How can a small protein grip a surface where oily side chains lie among charged ones? It has to cover the former while giving the latter partners to replace the water they lose. That is the problem posed by the strands and loops of this site on an acyl carrier protein from Burkholderia.

The target sequence, possibly one domain of the protein: MADSSSTRLDALDIDAVVRRLQQHSGDIVFEQRVSIPEADVLCCRYKGERFNVKFDLDYGVFVDRVGELSDEDIAEIVGWLTAV

The starting design, a 93-residue minibinder: SLSKDEVIDAIRDLVIKSVLSEELKERMLKVLDDIRAEPGLDAYEALLKLRAGVEEIKKTFPFEDEADRDNFEQILLEAVNTFIDREERRRAQ

A model of the two together, with the target as the first chain:
């Protein structure tokens, strides 16, 4: 079972994910991108609560819960990020 | 995995290039310099001390508004926690 605070995504291009976050700017606030050598972290909020989208060289692309977001909230976010 | 010096260099670069105030940058650079100078730390031990230093600055620094505090937290804690999570996953293998 994956880390209880994270949800894996299919391998997505980071620029595509940023565009999808911005397309839902009425609901999701994209605040900034933080880069380290092995990962990029997109710092976001939904309903005022923080979450991250991480692009990890070794572990792939996934959503990390930071604030008090429900499983349903995370599922909505994942749906928006993975929609065609 | 990254060495102590590589982790410290990565966070140092992040601080220098950030939009943080010069005073916050100075405080963070001092924390990084002190940790680099402490003998006998591996990368994980250094990261734990770095997180403690970030938390102390977050607690004690007179942030002018919430945006400055949020920027500091997101830039530093998210980067440091990502390094820590990766090292913890590696050690759990």
């Amino acid at each position: 079972m994956a880390d209880s605070s994270s949800t894996r995504l299919d391998a997505l291009d980071i620029d595509a994910v940023v565009r999808r976050l911005q397309q839902h700017s009425g609901d999701i606030v994209f605040e900034q991108r933080v880069s380290i050598p092995e990962a990029d972290v997109l710092c976001c909020r939904y309903k005022g609560e923080r979450f991250n989208v991480k692009f990890d060289l070794d572990y792939g692309v996934f959503v990390d819960r930071v604030g008090e977001l429900s499983d349903e909230d995370i599922a909505e976010i994942v749906g928006w990020l993975t929609a065609v | 995995s990254l060495s102590k010096d590589e982790v410290i260099d990565a966070i140092r670069d992040l601080v220098i290039k950030s939009v943080l105030s010069e005073e916050l940058k100075e405080r963070m650079l001092k924390v990084l310099d002190d940790i680099r100078a402490e003998p006998g730390l591996d990368a994980y031990e250094a990261l734990l001390k770095l997180r403690a230093g970030v938390e102390e600055i977050k607690k004690t620094f007179p942030f002018e508004d919430e945006a400055d505090r949020d920027n500091f937290e997101q830039i530093l804690l998210e980067a440091v926690n990502t390094f820590i999570d990766r090292e913890e996953r590696r050690r759990a293998q």

Every structure here is computed, and every effect reflects a prediction model's assessment of the interface rather than a measurement. The binder meets the target mainly through helix 4, assisted by helix 1 and its opening loop. Each design is made from, and compared with, the best so far, called the incumbent.

## Design 1

Problem: What follows from changing arginine 89 to lysine in helix 4?

Solution: The change is expected to help binding and is carried forward. Both side chains are positive and rest against the target's Tyr59, so the contacts do not explain the gain.

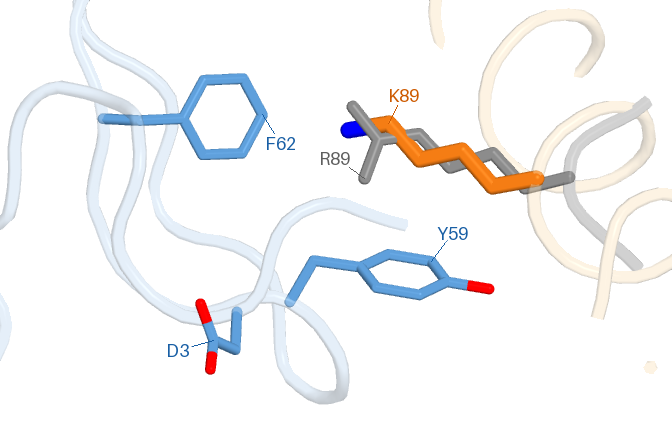
Arginine 89 (gray) to lysine (orange), with the target's Tyr59 and Phe62 in blue. Dashes in these pictures mark polar contacts in a single prediction; the discussion ignores those that don't recur across predictions.

## Design 2

Problem: Helix 1 takes leucine 14 to asparagine, while helix 4 takes isoleucine 75 to leucine, arginine 86 to glutamate and arginine 90 to glutamine. What results?

Solution: Predicted binding diminishes sharply, and no reliable complex emerges. Arg86 normally pairs with the target's Glu38, Asp56 and Asp58, which would plausibly repel glutamate. The nonpolar partner of target Val34, Leu14, also goes, so no single change can be blamed.

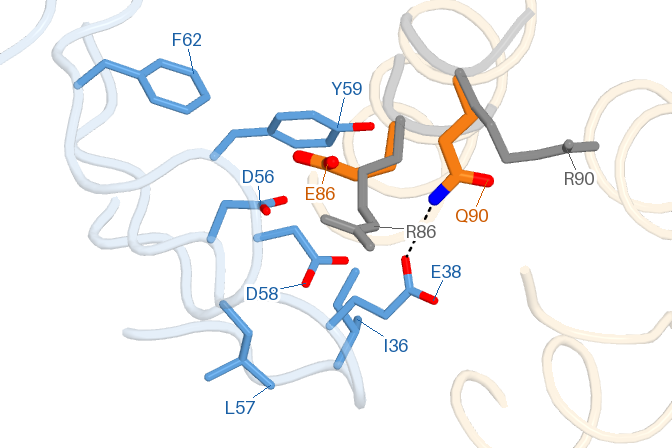
Arginine 86 to glutamate and arginine 90 to glutamine, near target Glu38, Asp56, Asp58 and Tyr59.

## Design 3

Problem: How does phenylalanine 83 to valine, in helix 4, fare?

Solution: It is expected to hurt binding severely. The incumbent's ring covers the target's Ile36 and Pro37, whereas the variant cannot be placed with confidence. Valine is probably too short for this nonpolar patch.

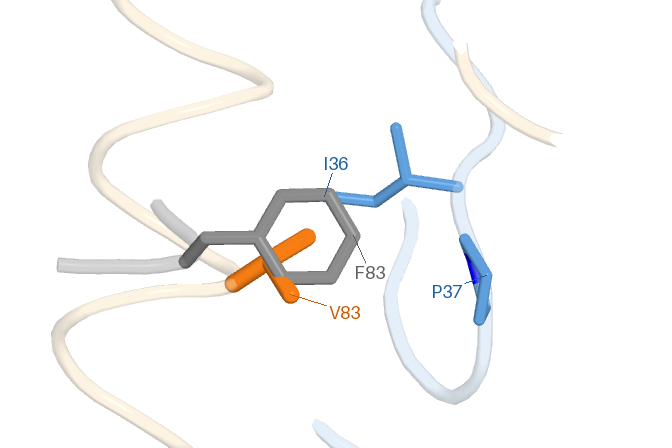
Phenylalanine 83 to valine, beside target Ile36 and Pro37.

## Design 4

Problem: What does isoleucine 75 to tryptophan do in helix 4?

Solution: It is predicted to diminish binding greatly. Tryptophan presses against target Gln32 and Val34, which isoleucine only grazes, but hydrogen bonds from binder Asn71 to target Gln32 and binder Thr82 to target Lys54 disappear. The added bulk may disturb the helix's seating.

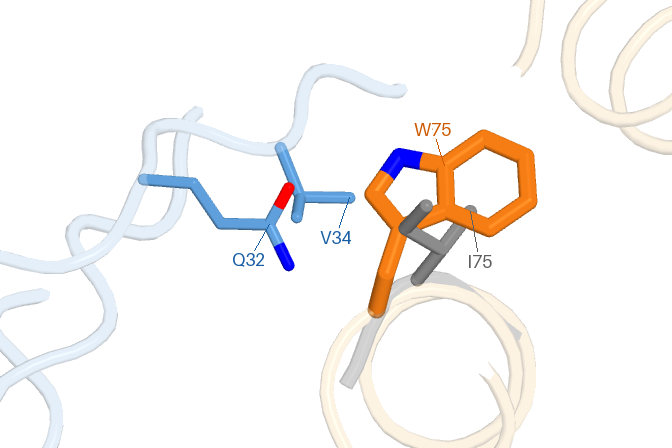
Isoleucine 75 to tryptophan, with target Gln32 and Val34.

## Design 5

Problem: What comes of phenylalanine 83 to glycine?

Solution: A large loss of binding is predicted. Cover for the target's Ile36 and Pro37 dwindles to a faint touch on Ile36, and binder Leu2 leaves target Glu38. Having no side chain, glycine likely exposes the patch and may also loosen the helix.

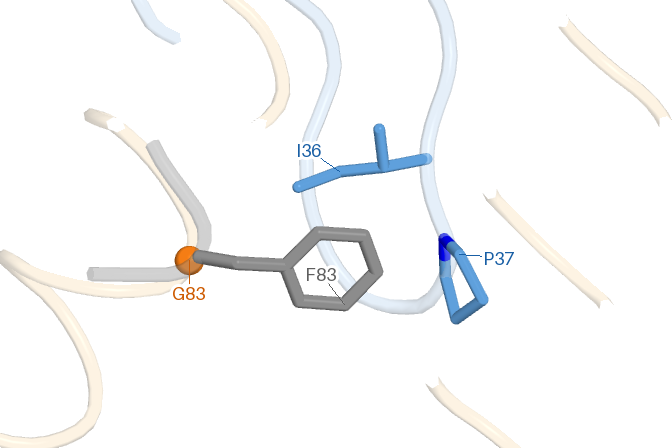
Phenylalanine 83 to glycine, next to target Ile36 and Pro37.

## Design 6

Problem: Does glutamine 74 to arginine, in helix 4, help or hurt?

Solution: It is expected to hurt binding. Glutamine hydrogen-bonds to target Glu31 and Gln32 and lies against Cys43. Arginine trades those bonds for a salt bridge to Glu31, but approaches the target's positive Arg45 and Arg50, and binder Asn71 loses its bond to Gln32. These costs seem to outweigh the new charge pair.

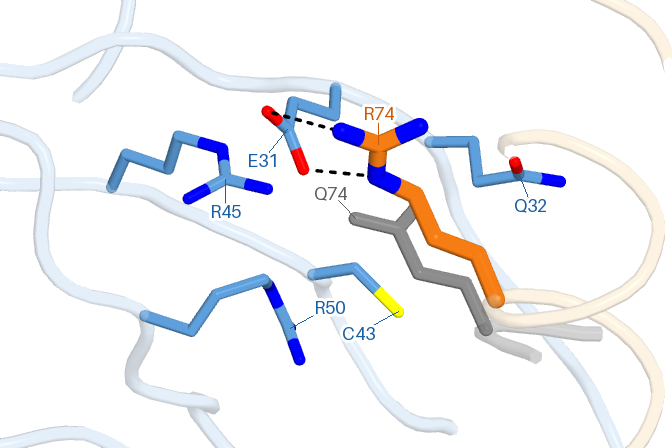
Glutamine 74 to arginine, among target Glu31, Gln32, Arg45 and Arg50.

## Design 7

Problem: What is the effect of alanine 79 to glutamate in helix 4?

Solution: Modelled binding falls steeply, leaving no trustworthy arrangement. Alanine sits just within reach of the target's Val34 and Ile36, so glutamate would presumably push a larger, charged group into oily surroundings.

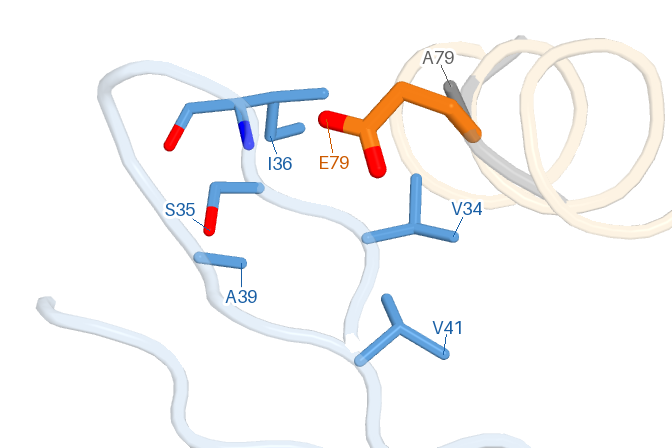
Alanine 79 to glutamate, overlaid on the earlier design's pose, with target Val34 and Ile36.

## Design 8

Problem: How does phenylalanine 83 to leucine compare with the incumbent?

Solution: It is predicted to diminish binding substantially. Leucine keeps target Ile36 but misses Pro37, and binder Arg86 comes away from target Tyr59. Hydrophobicity alone appears insufficient here, and the ring's flat shape may matter.

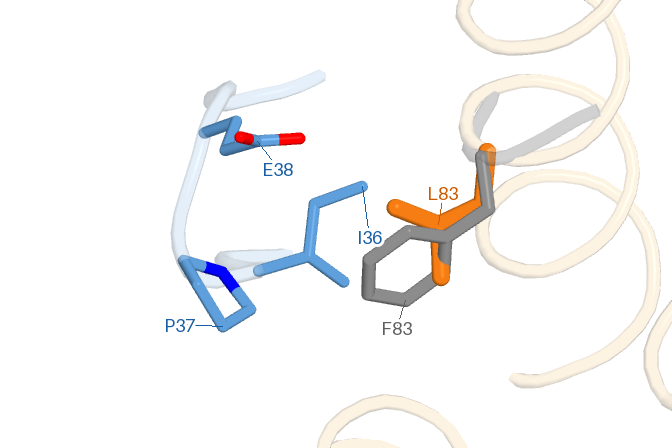
Phenylalanine 83 to leucine, alongside target Ile36, Pro37 and Glu38.

## Design 9

Problem: Leucine 2 to lysine and glutamine 93 to isoleucine in the terminal loops join aspartate 70 to tyrosine and arginine 86 to lysine in helix 4. What is the net effect?

Solution: Together they are expected to hurt binding. Lys2 gains a salt bridge to target Glu38 but gives up Pro37, while Lys86 bridges target Asp56 and Asp58 but no longer Glu38. Tyr70 replaces a salt bridge to target Arg45 with hydrogen bonds to it and Glu31. Position 93 stays unengaged. The cost of each trade cannot be separated.

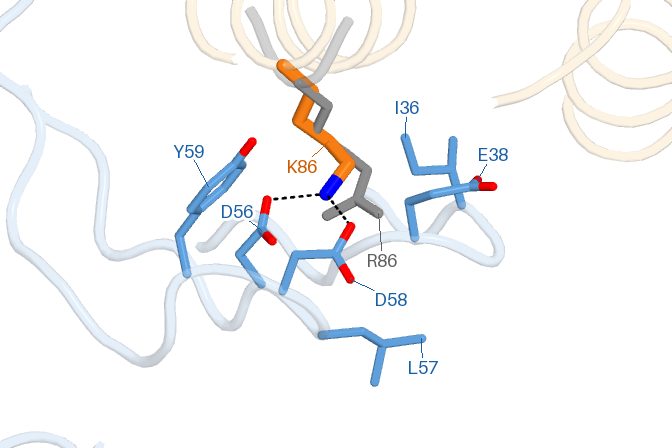
Arginine 86 to lysine, facing target Glu38, Asp56, Asp58 and Tyr59.

## Design 10

Problem: What happens with glutamate 73 to tryptophan in helix 4?

Solution: Binding is predicted to suffer badly, and the binder's placement becomes uncertain. Glu73 has no stable partner on the target, so direct contacts leave this result unexplained.

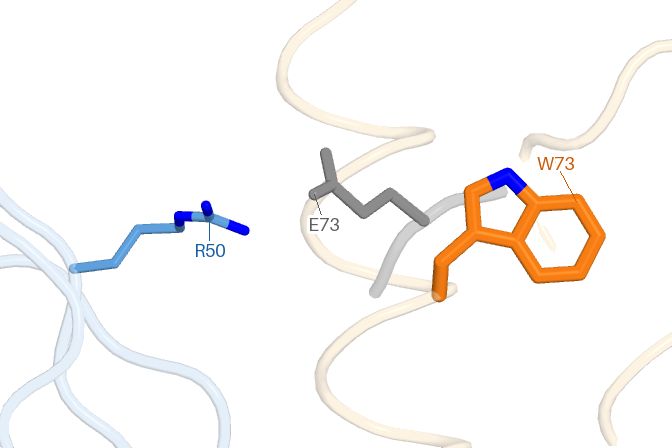
Glutamate 73 to tryptophan, shown with target Arg50.

## Design 11

Problem: Where does lysine 89 to glutamate lead?

Solution: It is expected to hurt binding greatly. Lysine leans on target Tyr59, but with glutamate no dependable complex is found. A negative charge may be unwelcome near the target's acidic Asp56 and Asp58.

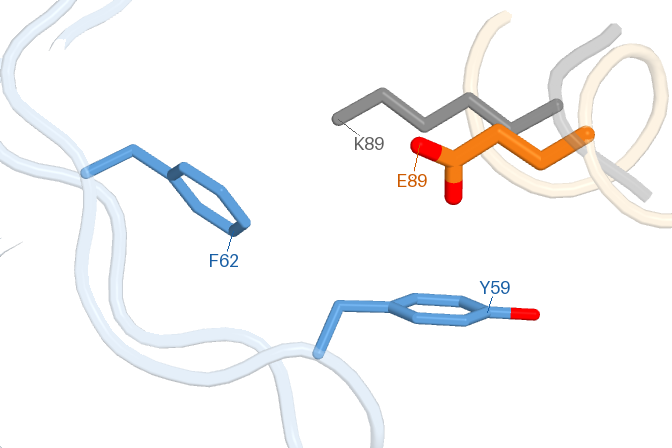
Lysine 89 to glutamate, by target Tyr59 and Phe62.

## Design 12

Problem: How does the binder respond to leucine 14 to phenylalanine in helix 1?

Solution: Predicted binding diminishes drastically. The ring keeps leucine's contact with target Val34 and adds Gln32, but the binder shifts. Its Leu2 and Ala10 now meet target Ile36, while its Asn71 and Gln74 lose hydrogen bonds to target Gln32 and Glu31, respectively. The new contacts apparently fail to repay that disruption.

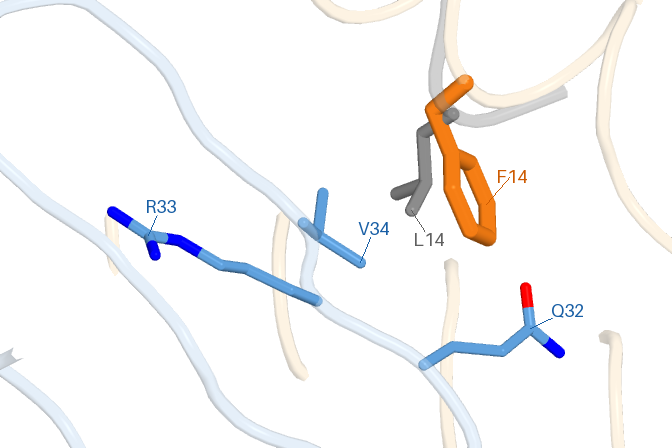
Leucine 14 to phenylalanine near target Gln32 and Val34, with the old binder overlaid on the new pose.

## Design 13

Problem: What does glutamine 74 to tyrosine bring?

Solution: This change is predicted to diminish binding. Tyrosine spreads over target Glu31, Gln32, Cys43 and Arg50 and still hydrogen-bonds to Glu31. However, neither it nor binder Asn71 now bonds to Gln32, suggesting that broader coverage cannot replace well-matched polar groups.

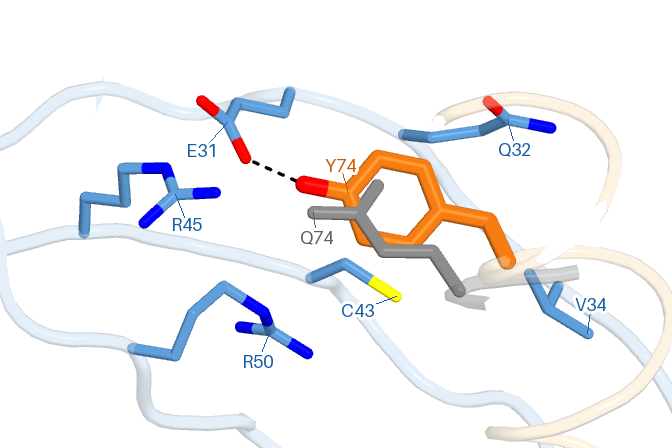
Glutamine 74 to tyrosine, amid target Glu31, Gln32, Cys43 and Arg50.

## Design 14

Problem: Consider leucine 2 to asparagine in the opening loop, glutamate 22 to lysine in helix 2, and lysine 89 to arginine with arginine 90 to phenylalanine in helix 4. What results?

Solution: The set is predicted to boost binding, and all four changes enter the incumbent. Asn2 swaps leucine's contacts with target Pro37 and Glu38 for a hydrogen bond to Glu38, which loses its salt bridge with binder Arg86. Arg89 lies against target Phe62 as well as Tyr59, a setting suited to its flat guanidinium group. Position 90 still only brushes Tyr59, and position 22 has no lasting contact. No one change can claim the gain, especially as lysine is preferred when position 89 alone changes in design 1.

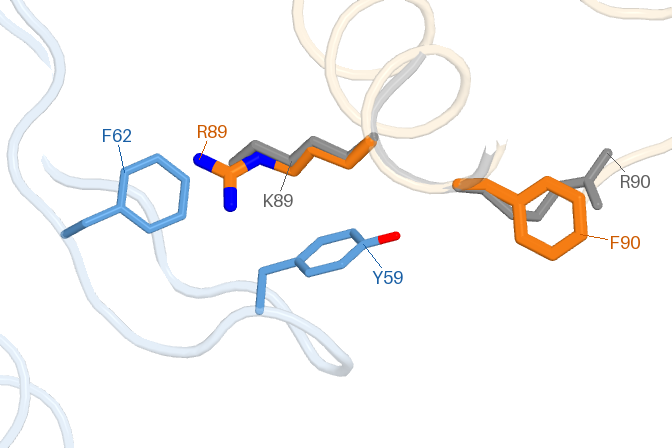
Lysine 89 to arginine and arginine 90 to phenylalanine, with target Tyr59 and Phe62.

## Design 15

Problem: How does glutamine 74 to threonine fare in this incumbent?

Solution: Threonine is expected to hurt binding. It still touches target Gln32 and Cys43 but forms neither of glutamine's hydrogen bonds. Though polar, it is probably too short to span the target's Glu31 and Gln32.

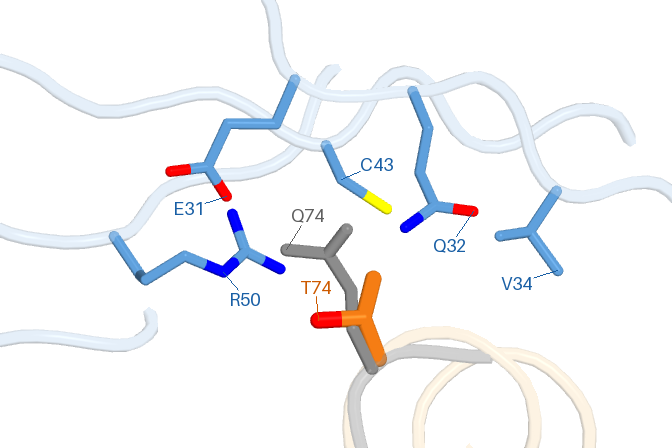
Glutamine 74 to threonine, beside target Glu31, Gln32 and Cys43.

## Design 16

Problem: What follows from glutamine 74 to lysine?

Solution: Weaker binding is predicted. Lysine keeps target Cys43 and forms a salt bridge with Glu31, but target Gln32 loses its hydrogen bonds to binder positions 74 and 71. An amide can both donate and accept hydrogen bonds, whereas lysine only donates, which may account for the difference.

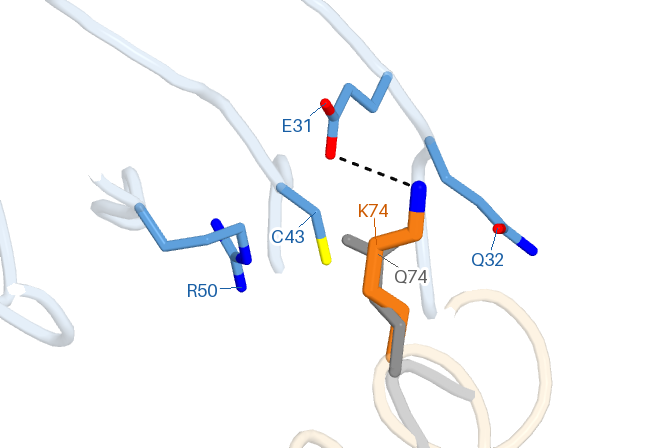
Glutamine 74 to lysine, near target Glu31, Gln32 and Cys43.

## Design 17

Problem: What is the effect of leucine 14 to alanine?

Solution: It is expected to hurt binding severely. Leucine only skims target Val34 and Ser35 in this incumbent. With alanine the binder shifts, bringing that residue against Val34 and into a backbone hydrogen bond with target Gln32. Binder Asn71 and Gln74 lose the same bonds as in design 12. Since larger and smaller residues both move the binder, leucine may serve as a spacer.

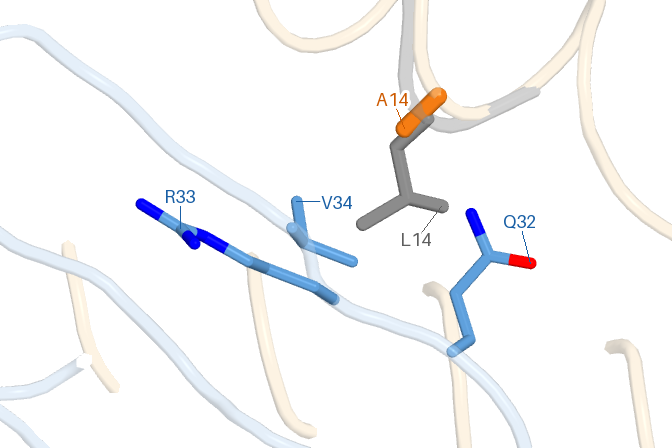
Leucine 14 to alanine by target Gln32 and Val34, with the old binder superimposed on the new pose.

## Design 18

Problem: Leucine 14 to methionine accompanies three helix 4 changes: glutamine 74 to leucine, glutamate 78 to alanine and phenylalanine 83 to tryptophan. How do they fare?

Solution: They are predicted to diminish binding greatly. Met14 meets target Val34, and Trp83 covers target Ile36 and Pro37. Yet Leu74 cannot make glutamine's hydrogen bonds, and Ala78 forfeits a salt bridge to target Arg50 and a hydrogen bond to Asn52. Although binder Glu73 picks up Arg50, lost polar pairing is a plausible cause, with no single change isolated.

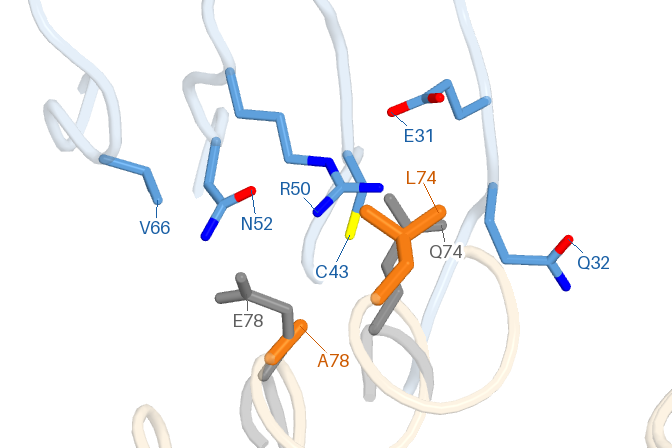
Glutamine 74 to leucine and glutamate 78 to alanine, with target Glu31, Cys43, Arg50 and Asn52.

## Design 19

Problem: What comes of phenylalanine 83 to tyrosine?

Solution: The change is expected to help binding and is kept. The ring stays on target Ile36 and now also meets Glu38, forming a hydrogen bond. Tyrosine seems to suit this boundary, preserving phenylalanine's shape while offering a hydroxyl to the neighbouring acid.

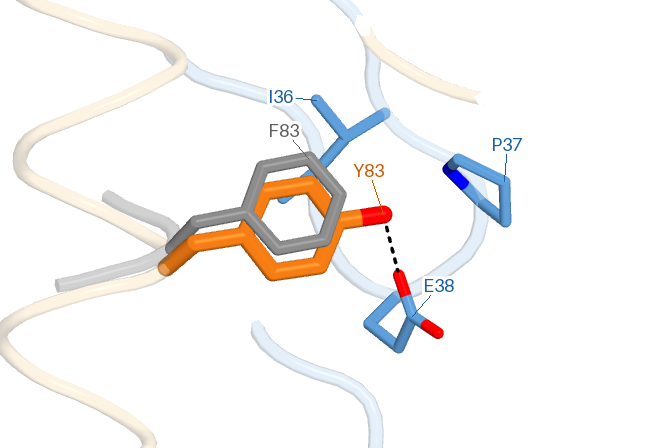
Phenylalanine 83 to tyrosine, next to target Ile36, Pro37 and Glu38.

## What this target wants

Design 19 is the best overall, with predicted binding far better than that of the start. Its net changes are leucine 2 to asparagine, glutamate 22 to lysine, phenylalanine 83 to tyrosine and arginine 90 to phenylalanine.

Its sequence: SNSKDEVIDAIRDLVIKSVLSKELKERMLKVLDDIRAEPGLDAYEALLKLRAGVEEIKKTFPFEDEADRDNFEQILLEAVNTYIDREERFRAQ

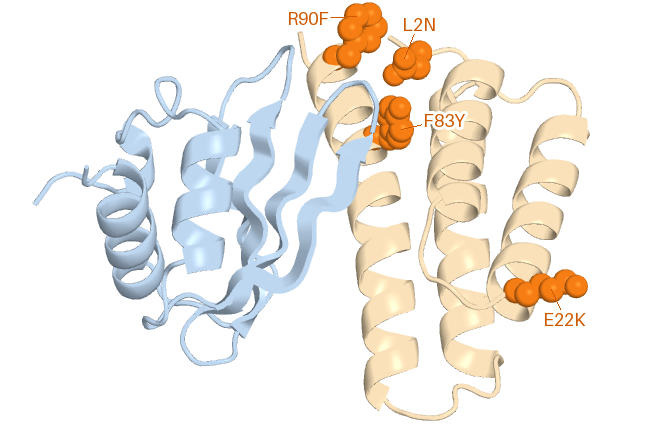
The final complex, with the target pale blue, the binder pale orange and side chains that differ from the start as orange spheres.

The predictions favor a helix whose chemistry tracks the surface beneath it. At one end, the binder's Asn71 and Gln74 offer neutral amides to target Gln32 and Glu31, and binder Glu78 pairs with target Arg50 and Asn52. In the middle, position 83 does best with a six-membered aromatic ring over target Ile36, preferably tyrosine, while binder Thr82 and Asp85 engage target Lys54. At the far end, positive side chains are favored: Arg86 for target Asp56 and Asp58, and lysine or arginine at 89 against target Tyr59. From helix 1, Leu14 supplies a medium-sized nonpolar partner for target Val34.

The predictions disfavor replacing Gln74, removing the ring at 83, markedly resizing Leu14, placing tryptophan at 73 or 75, and introducing glutamate at 79, 89 or probably 86. Extra contact tends not to pay when it costs the hydrogen bonds around the target's Gln32.